# A nanobody against GrpE

The target was GrpE, the bacterial nucleotide exchange factor for the chaperone DnaK. The site spanned helices, strands and loops, mixing hydrophobic patches with many acidic residues.

Target sequence: MTKKQSNNFEKDSVKAAGKKNPRGMADGQPSDQATSEDDVTREIESAEHEAQLHHDKLLRVMAEFENFKKRMQREKEGIVKYGNEKLLESLLPSLDDLDRVLDHVSPDASEEAKNIADGVELVRKSLLTALEKHELKEIPALGEKFDPTVHEAISVVDDDDLEPGTIVSVHRKGYWLADRLLRPVMVSVVKGE

Starting nanobody: QVQLQESGGGLVQAGGSLRVSCAASGRTSSIKTYAWFRQAPGKEREFLAAMNRIGSTGYGDSVRGRFTISRDYAKNSVDLQLDGLRPEDTAVYYCAAMDEPGRVRNVNDYDYWGQGTQVTVSS

In silico complex, binder last:
């Protein structure tokens, strides 16, 4: 039973008991065994309805879990690719300083100074090789056409003989972190129209 | 004035490696870009690689990944490491330099040239 008779806004409703019942019933078990086929059918249908509700809830929870798993996988991939971004940004000025040291080595410098410069070049190369393993990549600029998505023009050159947008010098290197722009290349370009 | 002298050319077997050097002398402090070109018989000079003063590099499409430009400060030279050489790499290799900003792939933008060094790759 039970019960059930009467339950309403859940449309599908439920009542109670185990009902029985028996009230003034005669001897024998007809009341228990005469639990009508309608009462047994109702209990089966109520159990099937509850099972369907639990199944639907399970499907919703499974969908939510799958969505959570997809989101977590995306976040994990992002951490692996980009987790060093701030550290790498803070190292770029030091890479620029190494470039500047080497830029200032005079052809007339002493042999000792030139040997130190070659040592600095080895350090720079070793450092860039190590950072490349962490997805740092230099942006091509020398010999390339200007691309405003990765190059920053800090000066322009008037030259009627050169095609507009031609890069004519590189003043500061730019870098990607994997496929994300970490810093653009600073360049001089031929004035465009 | 700036003078450029190439060295290190020679004969090498296919698949081998060779290093060519460009020694610069004179008033080289004004140089903005060094480059390597090559010229096979009957062909125009082909851009191979360039390097500016801060070590930014560029490469021609035919040699990207096989050739490496670098600088040696003790020797005041700009070197080109030639790896994975093929018979079609046979050419005279020229060092060039420009002292003003310009098109690094364009032969006509370079003010100074060396006399070249022969590289021959046998099969």
């Amino acid at each position: 039973m039970t019960k059930k008779q009467s339950n309403n806004f859940e449309k599908d409703s439920v009542k109670a008991a185990g009902k029985k019942n028996p009230r003034g019933m005669a001897d024998g078990q007809p009341s228990d065994q005469a639990t009508s086929e309608d009462d047994v059918t109702r209990e089966i249908e109520s159990a099937e309805h509850e099972a369907q509700l639990h199944h639907d809830k399970l499907l919703r929870v499974m969908a939510e879990f799958e969505n959570f798993k997809k989101r977590m996988q995306r976040e994990k991939e992002g951490i692996v690719k980009y987790g060093n971004e701030k550290l790498l940004e803070s190292l770029l000025p030091s890479l620029d300083d190494l470039d500047r040291v080497l830029d200032h080595v005079s052809p007339d410098a002493s042999e000792e100074a030139k040997n130190i410069a070659d040592g600095v070049e080895l350090v720079r190369k070793s450092l860039l090789t190590a950072l490349e393993k962490h997805e740092l990549k230099e942006i091509p600029a020398l010999g390339e056409k200007f691309d405003p998505t990765v190059h920053e023009a800090i000066s322009v050159v008037d030259d009627d003989d050169l095609e507009p947008g031609t890069i004519v010098s590189v003043h500061r290197k730019g870098y990607w972190l994997a496929d994300r722009l970490l810093r653009p290349v600073m360049v001089s370009v031929v004035k465009g129209e | 004035q700036v003078q450029l002298q190439e060295s290190g050319g020679g004969l090498v077997q296919a698949g081998g490696s060779l290093r060519v050097s460009c020694a610069a002398s004179g008033r080289t402090s004004s140089i903005k870009t060094y480059a390597w070109f090559r010229q096979a018989p009957g062909k125009e000079r082909e851009f191979l690689a360039a390097m500016n003063r801060i070590g930014s590099t560029g490469y021609g499409d035919s040699v990207r990944g096989r050739f490496t430009i670098s600088r040696d400060y003790a020797k005041n030279s700009v070197d080109l490491q030639l790896d994975g050489l093929r018979p079609e790499d046979t050419a005279v290799y020229y060092c060039a330099a420009m002292d003003e900003p310009g098109r690094v792939r364009n032969v006509n933008d370079y003010d100074y040239w060396g006399q070249g060094t022969q590289v021959t790759v046998s099969s």

All structures and binding outcomes here were predicted, with no experimental measurements behind them. Numbering ran sequentially along each chain, without an antibody scheme. I'll mark target residues as GrpE's and leave the nanobody's unmarked. Each step started from the baseline, the best design so far.

## CDR2, CDR1 and their surroundings

We began with N52→D in CDR2, and predicted affinity rose sharply. Asparagine had hydrogen-bonded to the backbone of GrpE V170, whereas aspartate rested against GrpE L142. That exchange hardly explained so large a gain, though the negative charge may have suited nearby GrpE K173. D52 entered the baseline.

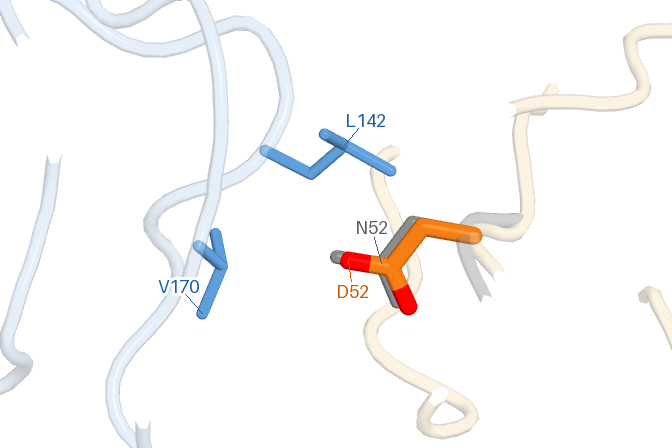
N52→D beside GrpE L142 and V170, with the old side chain gray, the new one orange and target residues blue. In every panel, a dashed line is a polar contact in that particular model; a bond that most other predictions lack is treated as absent in the text.

Next came S29→W in CDR1, which ranked far worse. Serine had sat against GrpE P107; with tryptophan, the model could not place the nanobody reliably. Perhaps the large ring lacked room.

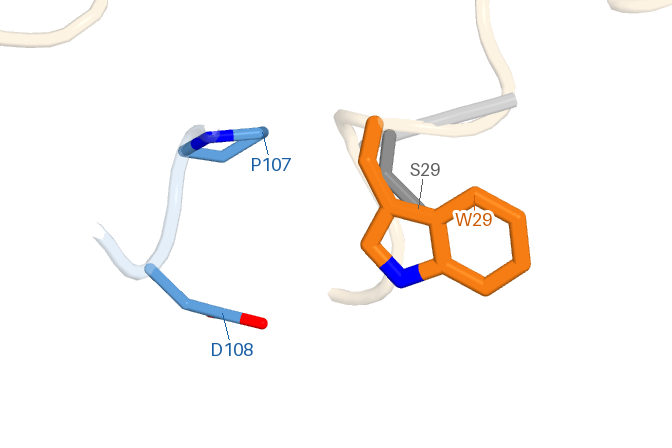
S29→W, overlaid on the baseline pose, near GrpE P107 and D108.

Together, I54→L and S56→T in CDR2 were inferior by the score. Isoleucine had contacted GrpE D103, V170 and K173. Leucine met GrpE D99, V170 and H171, and its backbone hydrogen bond switched from GrpE K173 to R124. Position 56 stayed peripheral, so altered branching at 54 was a plausible but unproven cause.

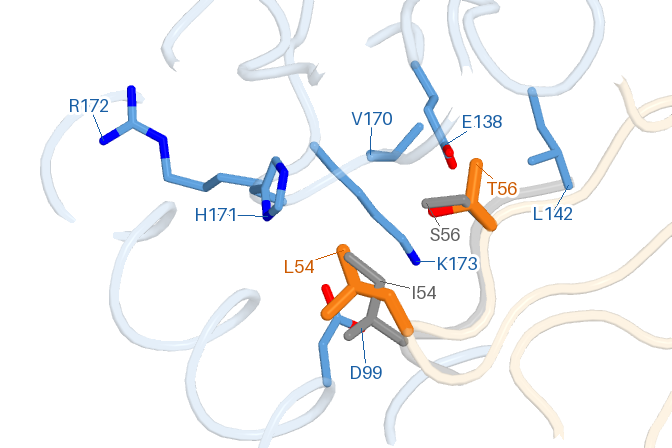
I54→L and S56→T among GrpE D99, L142, V170, H171 and K173.

With T28→D in CDR1 and D52→W, the design was much less likely to bind, by the model. Position 28 still only grazed GrpE P107. Tryptophan added contacts with GrpE S169 and V170, but R53 and G102 lost their hydrogen bonds to GrpE D103 and V168, respectively. Its bulk may have displaced neighbouring residues.

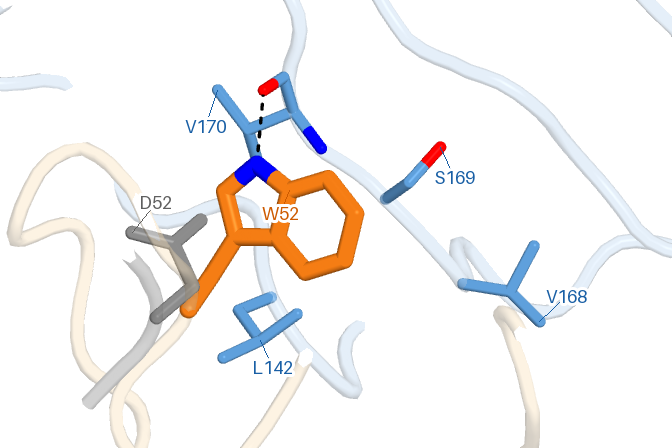
D52→W beside GrpE L142, S169 and V170.

S56→Y lowered predicted affinity. Serine had made only glancing contacts, while tyrosine lay against GrpE A141, V170, K173 and V185 and hydrogen-bonded to the backbones of GrpE I139 and G174. However, I54 lost its backbone bond to GrpE K173, a disturbance that may have outweighed those additions.

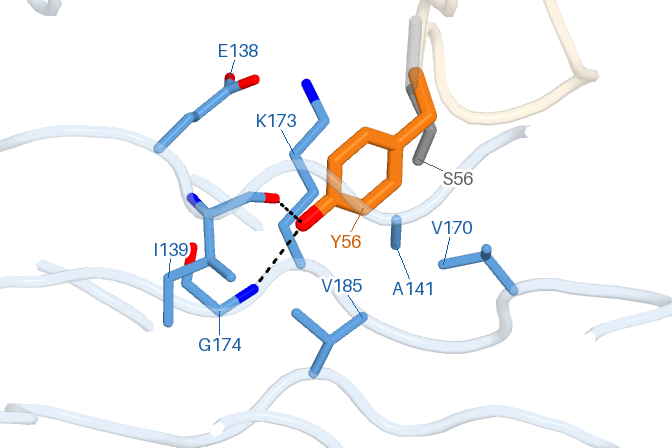
S56→Y among GrpE I139, A141, V170, K173, G174 and V185.

Pairing G55→E in CDR2 with G102→M in CDR3 ranked worse. Glutamate only skimmed the target, and methionine lost glycine's backbone bond to GrpE V168. The nanobody shifted, gaining backbone bonds from T57 to GrpE A141 and L142 but losing the salt bridge from R53 to GrpE D103. Either glycine might have allowed a useful loop shape.

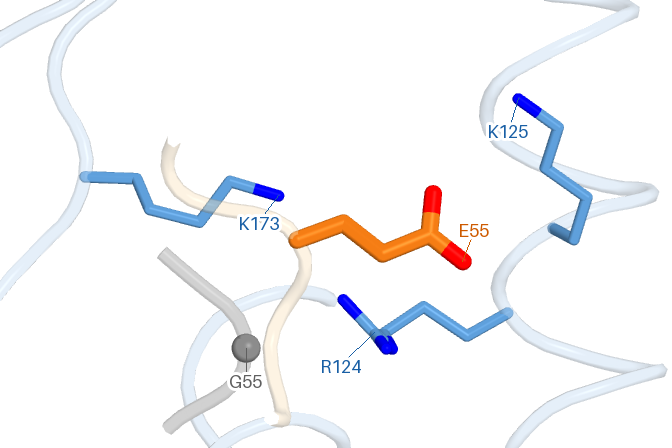
G55→E near GrpE R124, K125 and K173.

## CDR3 and the flank of CDR2

The CDR3 substitutions R103→E and N106→R ranked better. Position 103 kept its contact with GrpE T166 but released GrpE L162. Previously unengaged, position 106 now leaned on that leucine and hydrogen-bonded to the backbone of GrpE D161. Arginine's reach and charge plausibly suited this acidic loop, although neither change was tested alone. Both were carried forward.

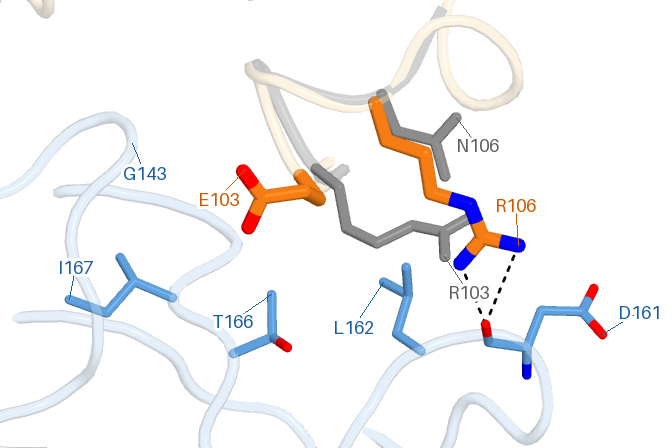
R103→E and N106→R beside GrpE D161, L162 and T166.

After T57→Y in CDR2 and G102→W, predicted affinity fell steeply. Threonine had brushed GrpE L142; tyrosine lay against GrpE E138 and P140 and formed backbone bonds with GrpE A141 and L142. But the pose moved, and position 102 again lost its bond to GrpE V168. R53 lost its salt bridge, and I54 its packing against GrpE V170, echoing the earlier replacement of G102.

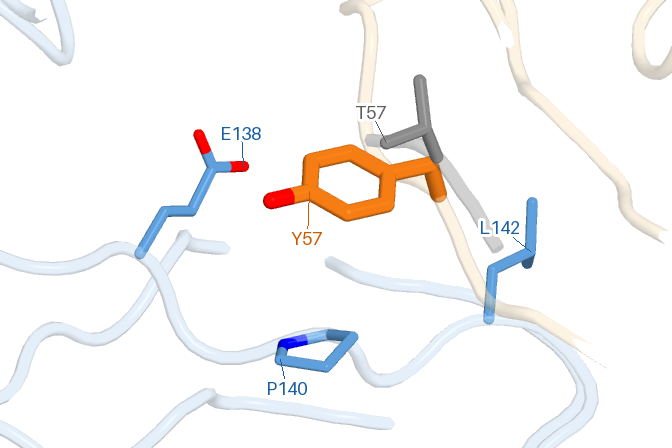
T57→Y beside GrpE E138, P140 and L142.

G58→A in CDR2 with D109→G in CDR3 was superior by the score. Alanine's methyl group firmed up a faint contact with hydrophobic GrpE L142, while position 109 gave up a marginal one with GrpE L162. E103 gained a hydrogen bond to the backbone of GrpE E163 despite their like charges. Losses included G102's backbone bond and a salt bridge from framework R64 to GrpE E144. Better packing or one fewer acid may have compensated, and both substitutions joined the baseline.

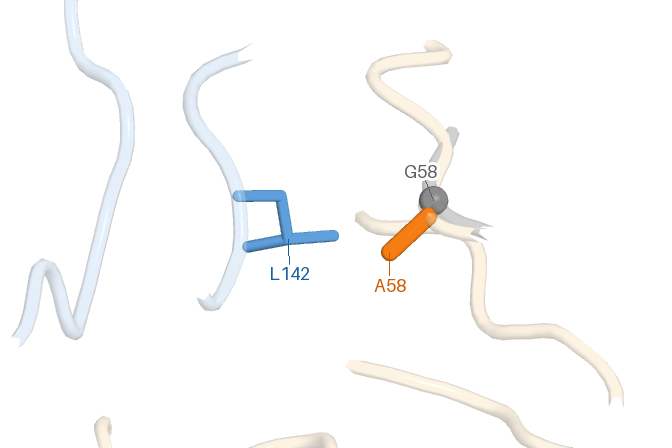
G58→A beside GrpE L142.

## Around GrpE P107, D103 and E163

T28→I with R53→K left the ranking essentially unchanged. Isoleucine settled more closely against GrpE P107. Lysine preserved the salt bridge to GrpE D103 but lost arginine's hydrogen bond to its backbone. The effects may have been small or offsetting, and neither substitution was kept.

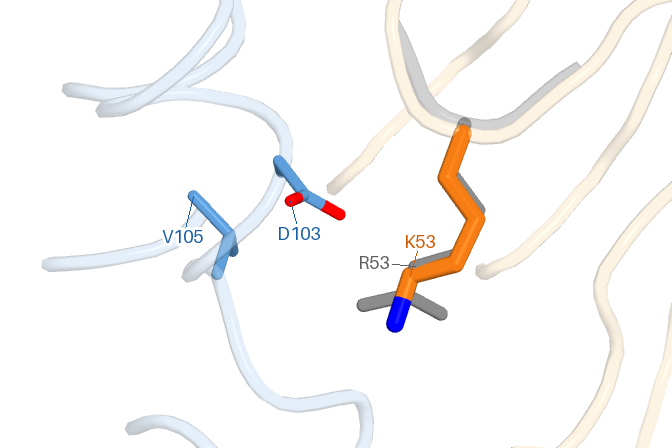
R53→K near GrpE D103 and V105.

With S29→G, predicted affinity held about level. Contact with GrpE P107 loosened, suggesting that serine's packing contributed little. The baseline retained serine.

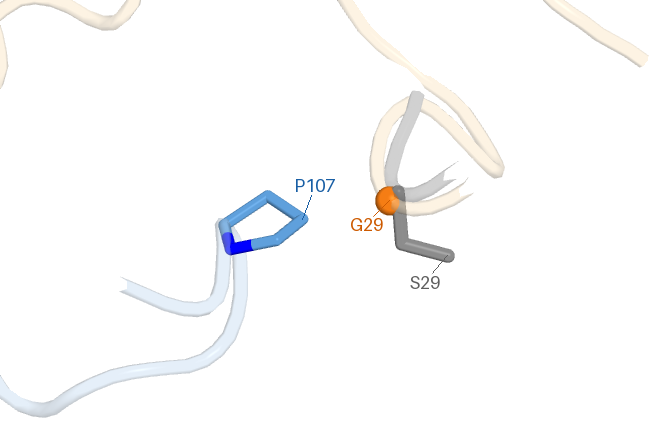
S29→G beside GrpE P107.

T33→V in CDR1 and the reversal E103→R made binding less likely, by the model. Neither residue at 33 engaged the target steadily. Arginine kept the contact with GrpE L162 but lost the bond to the backbone of GrpE E163. That bond may have mattered more than charge pairing, though valine could also have acted within the nanobody.

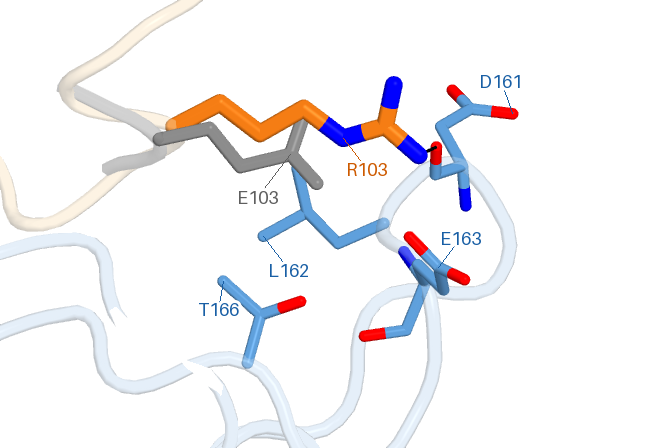
E103→R among GrpE D161, L162, E163 and T166.

## The CDR2 tip and the GrpE L142–E144 loop

The single substitution I54→Q ranked far worse. Isoleucine had nestled among GrpE D99, D103, V170 and K173, with backbone bonds to GrpE R124 and K173. Glutamine made only light contacts, and R53 stopped packing against GrpE D103. Despite its charged surroundings, this spot apparently favored a compact hydrophobic side chain.

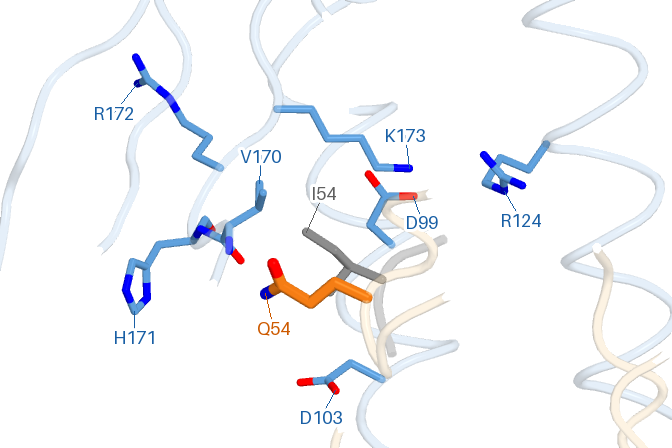
I54→Q among GrpE D99, D103, V170 and K173.

Combining I54→Y with V104→T in CDR3 was far inferior by the score. Isoleucine had bridged the target's helix and strand, and valine had contacted GrpE L142, but the variant had no dependable pose. Excess bulk at 54 or added polarity at 104 could have been responsible.

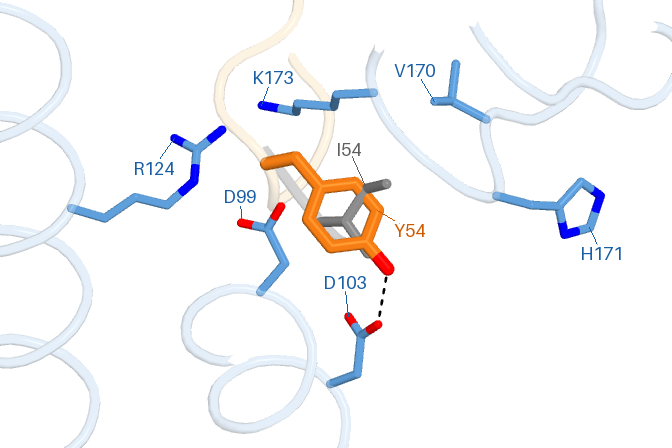
I54→Y with GrpE D99, D103, V170 and K173.

For I54→N with R105→T in CDR3, predicted affinity dropped sharply. The pair removed both the hydrophobic side chain at 54 and the arginine that had bonded to the backbone of GrpE G143 and salt-bridged GrpE E144. The new pose was too uncertain to interpret.

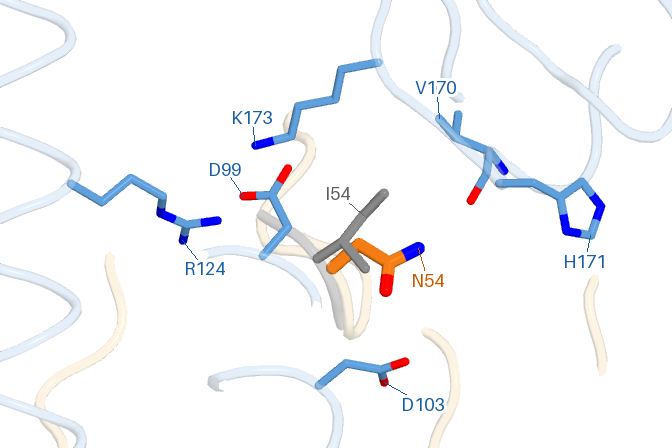
I54→N, overlaid on the baseline pose, near GrpE D99, D103, V170 and K173.

D52→E made the design much less likely to bind, by the model. Glutamate still met GrpE L142 and added hydrogen bonds to GrpE S169 and V170. Meanwhile, R53 lost packing against GrpE D103, and I54 lost contacts with GrpE D99 and R124. With charge unchanged, one extra methylene seemed enough to unsettle the loop.

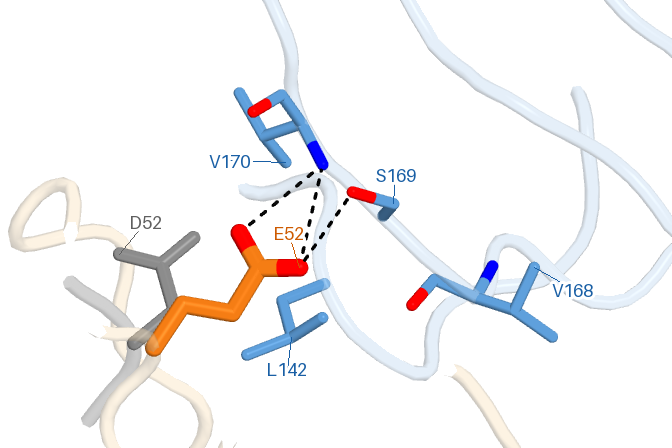
D52→E beside GrpE L142, S169 and V170.

R53→I together with R105→Y ranked far worse. Isoleucine scarcely reached GrpE D103, and tyrosine merely rested on GrpE G143. Both arginines' salt bridges and hydrogen bonds vanished, and I54's packing loosened. Lost charge pairing was a likely cause, although each position's share remained unknown.

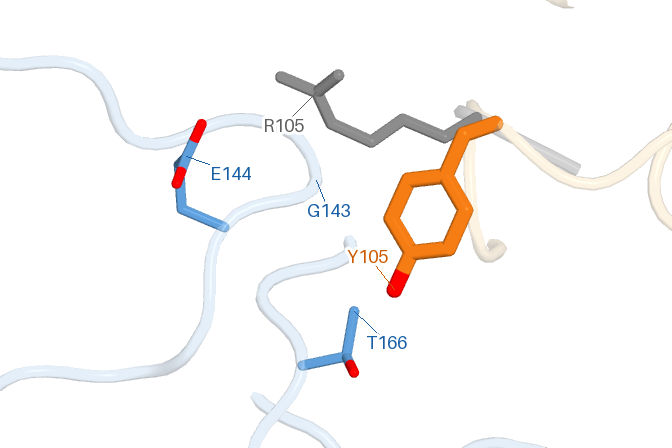
R105→Y near GrpE G143, E144 and T166.

## The whole interface

The best design carried N52→D, G58→A, R103→E, N106→R and D109→G. It ranked far better than the start, with a confidently predicted interface.

Final sequence: QVQLQESGGGLVQAGGSLRVSCAASGRTSSIKTYAWFRQAPGKEREFLAAMDRIGSTAYGDSVRGRFTISRDYAKNSVDLQLDGLRPEDTAVYYCAAMDEPGEVRRVNGYDYWGQGTQVTVSS

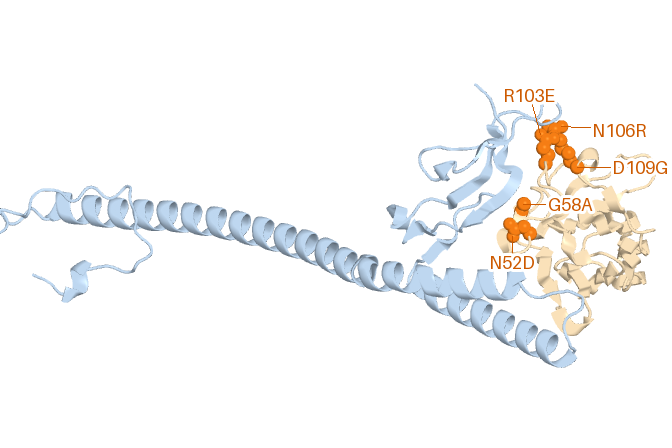
The final complex, with GrpE pale blue, the nanobody pale orange and side chains changed from the start as orange spheres.

So what did GrpE want from a binder? The predictions most clearly favored a closely fitted CDR2, with a short, acidic aspartate at 52 and a hydrophobic isoleucine at 54. Paired substitutions also pointed to positive residues at 53 and 105, facing GrpE D103 and E144. A58 and V104 supplied small hydrophobic contacts with GrpE L142, while E103 with R106, and A58 with G109, were favored as pairs. Framework Y73 lay against GrpE L102, V105, A117 and D118, but was never varied.

The predictions disfavored tryptophan at 29, longer residues at 52, polar replacements at 54, tyrosine at 56 and, less certainly, bulk at 102. Above all, they favored keeping R53 and I54 seated over adding contacts that disturbed them.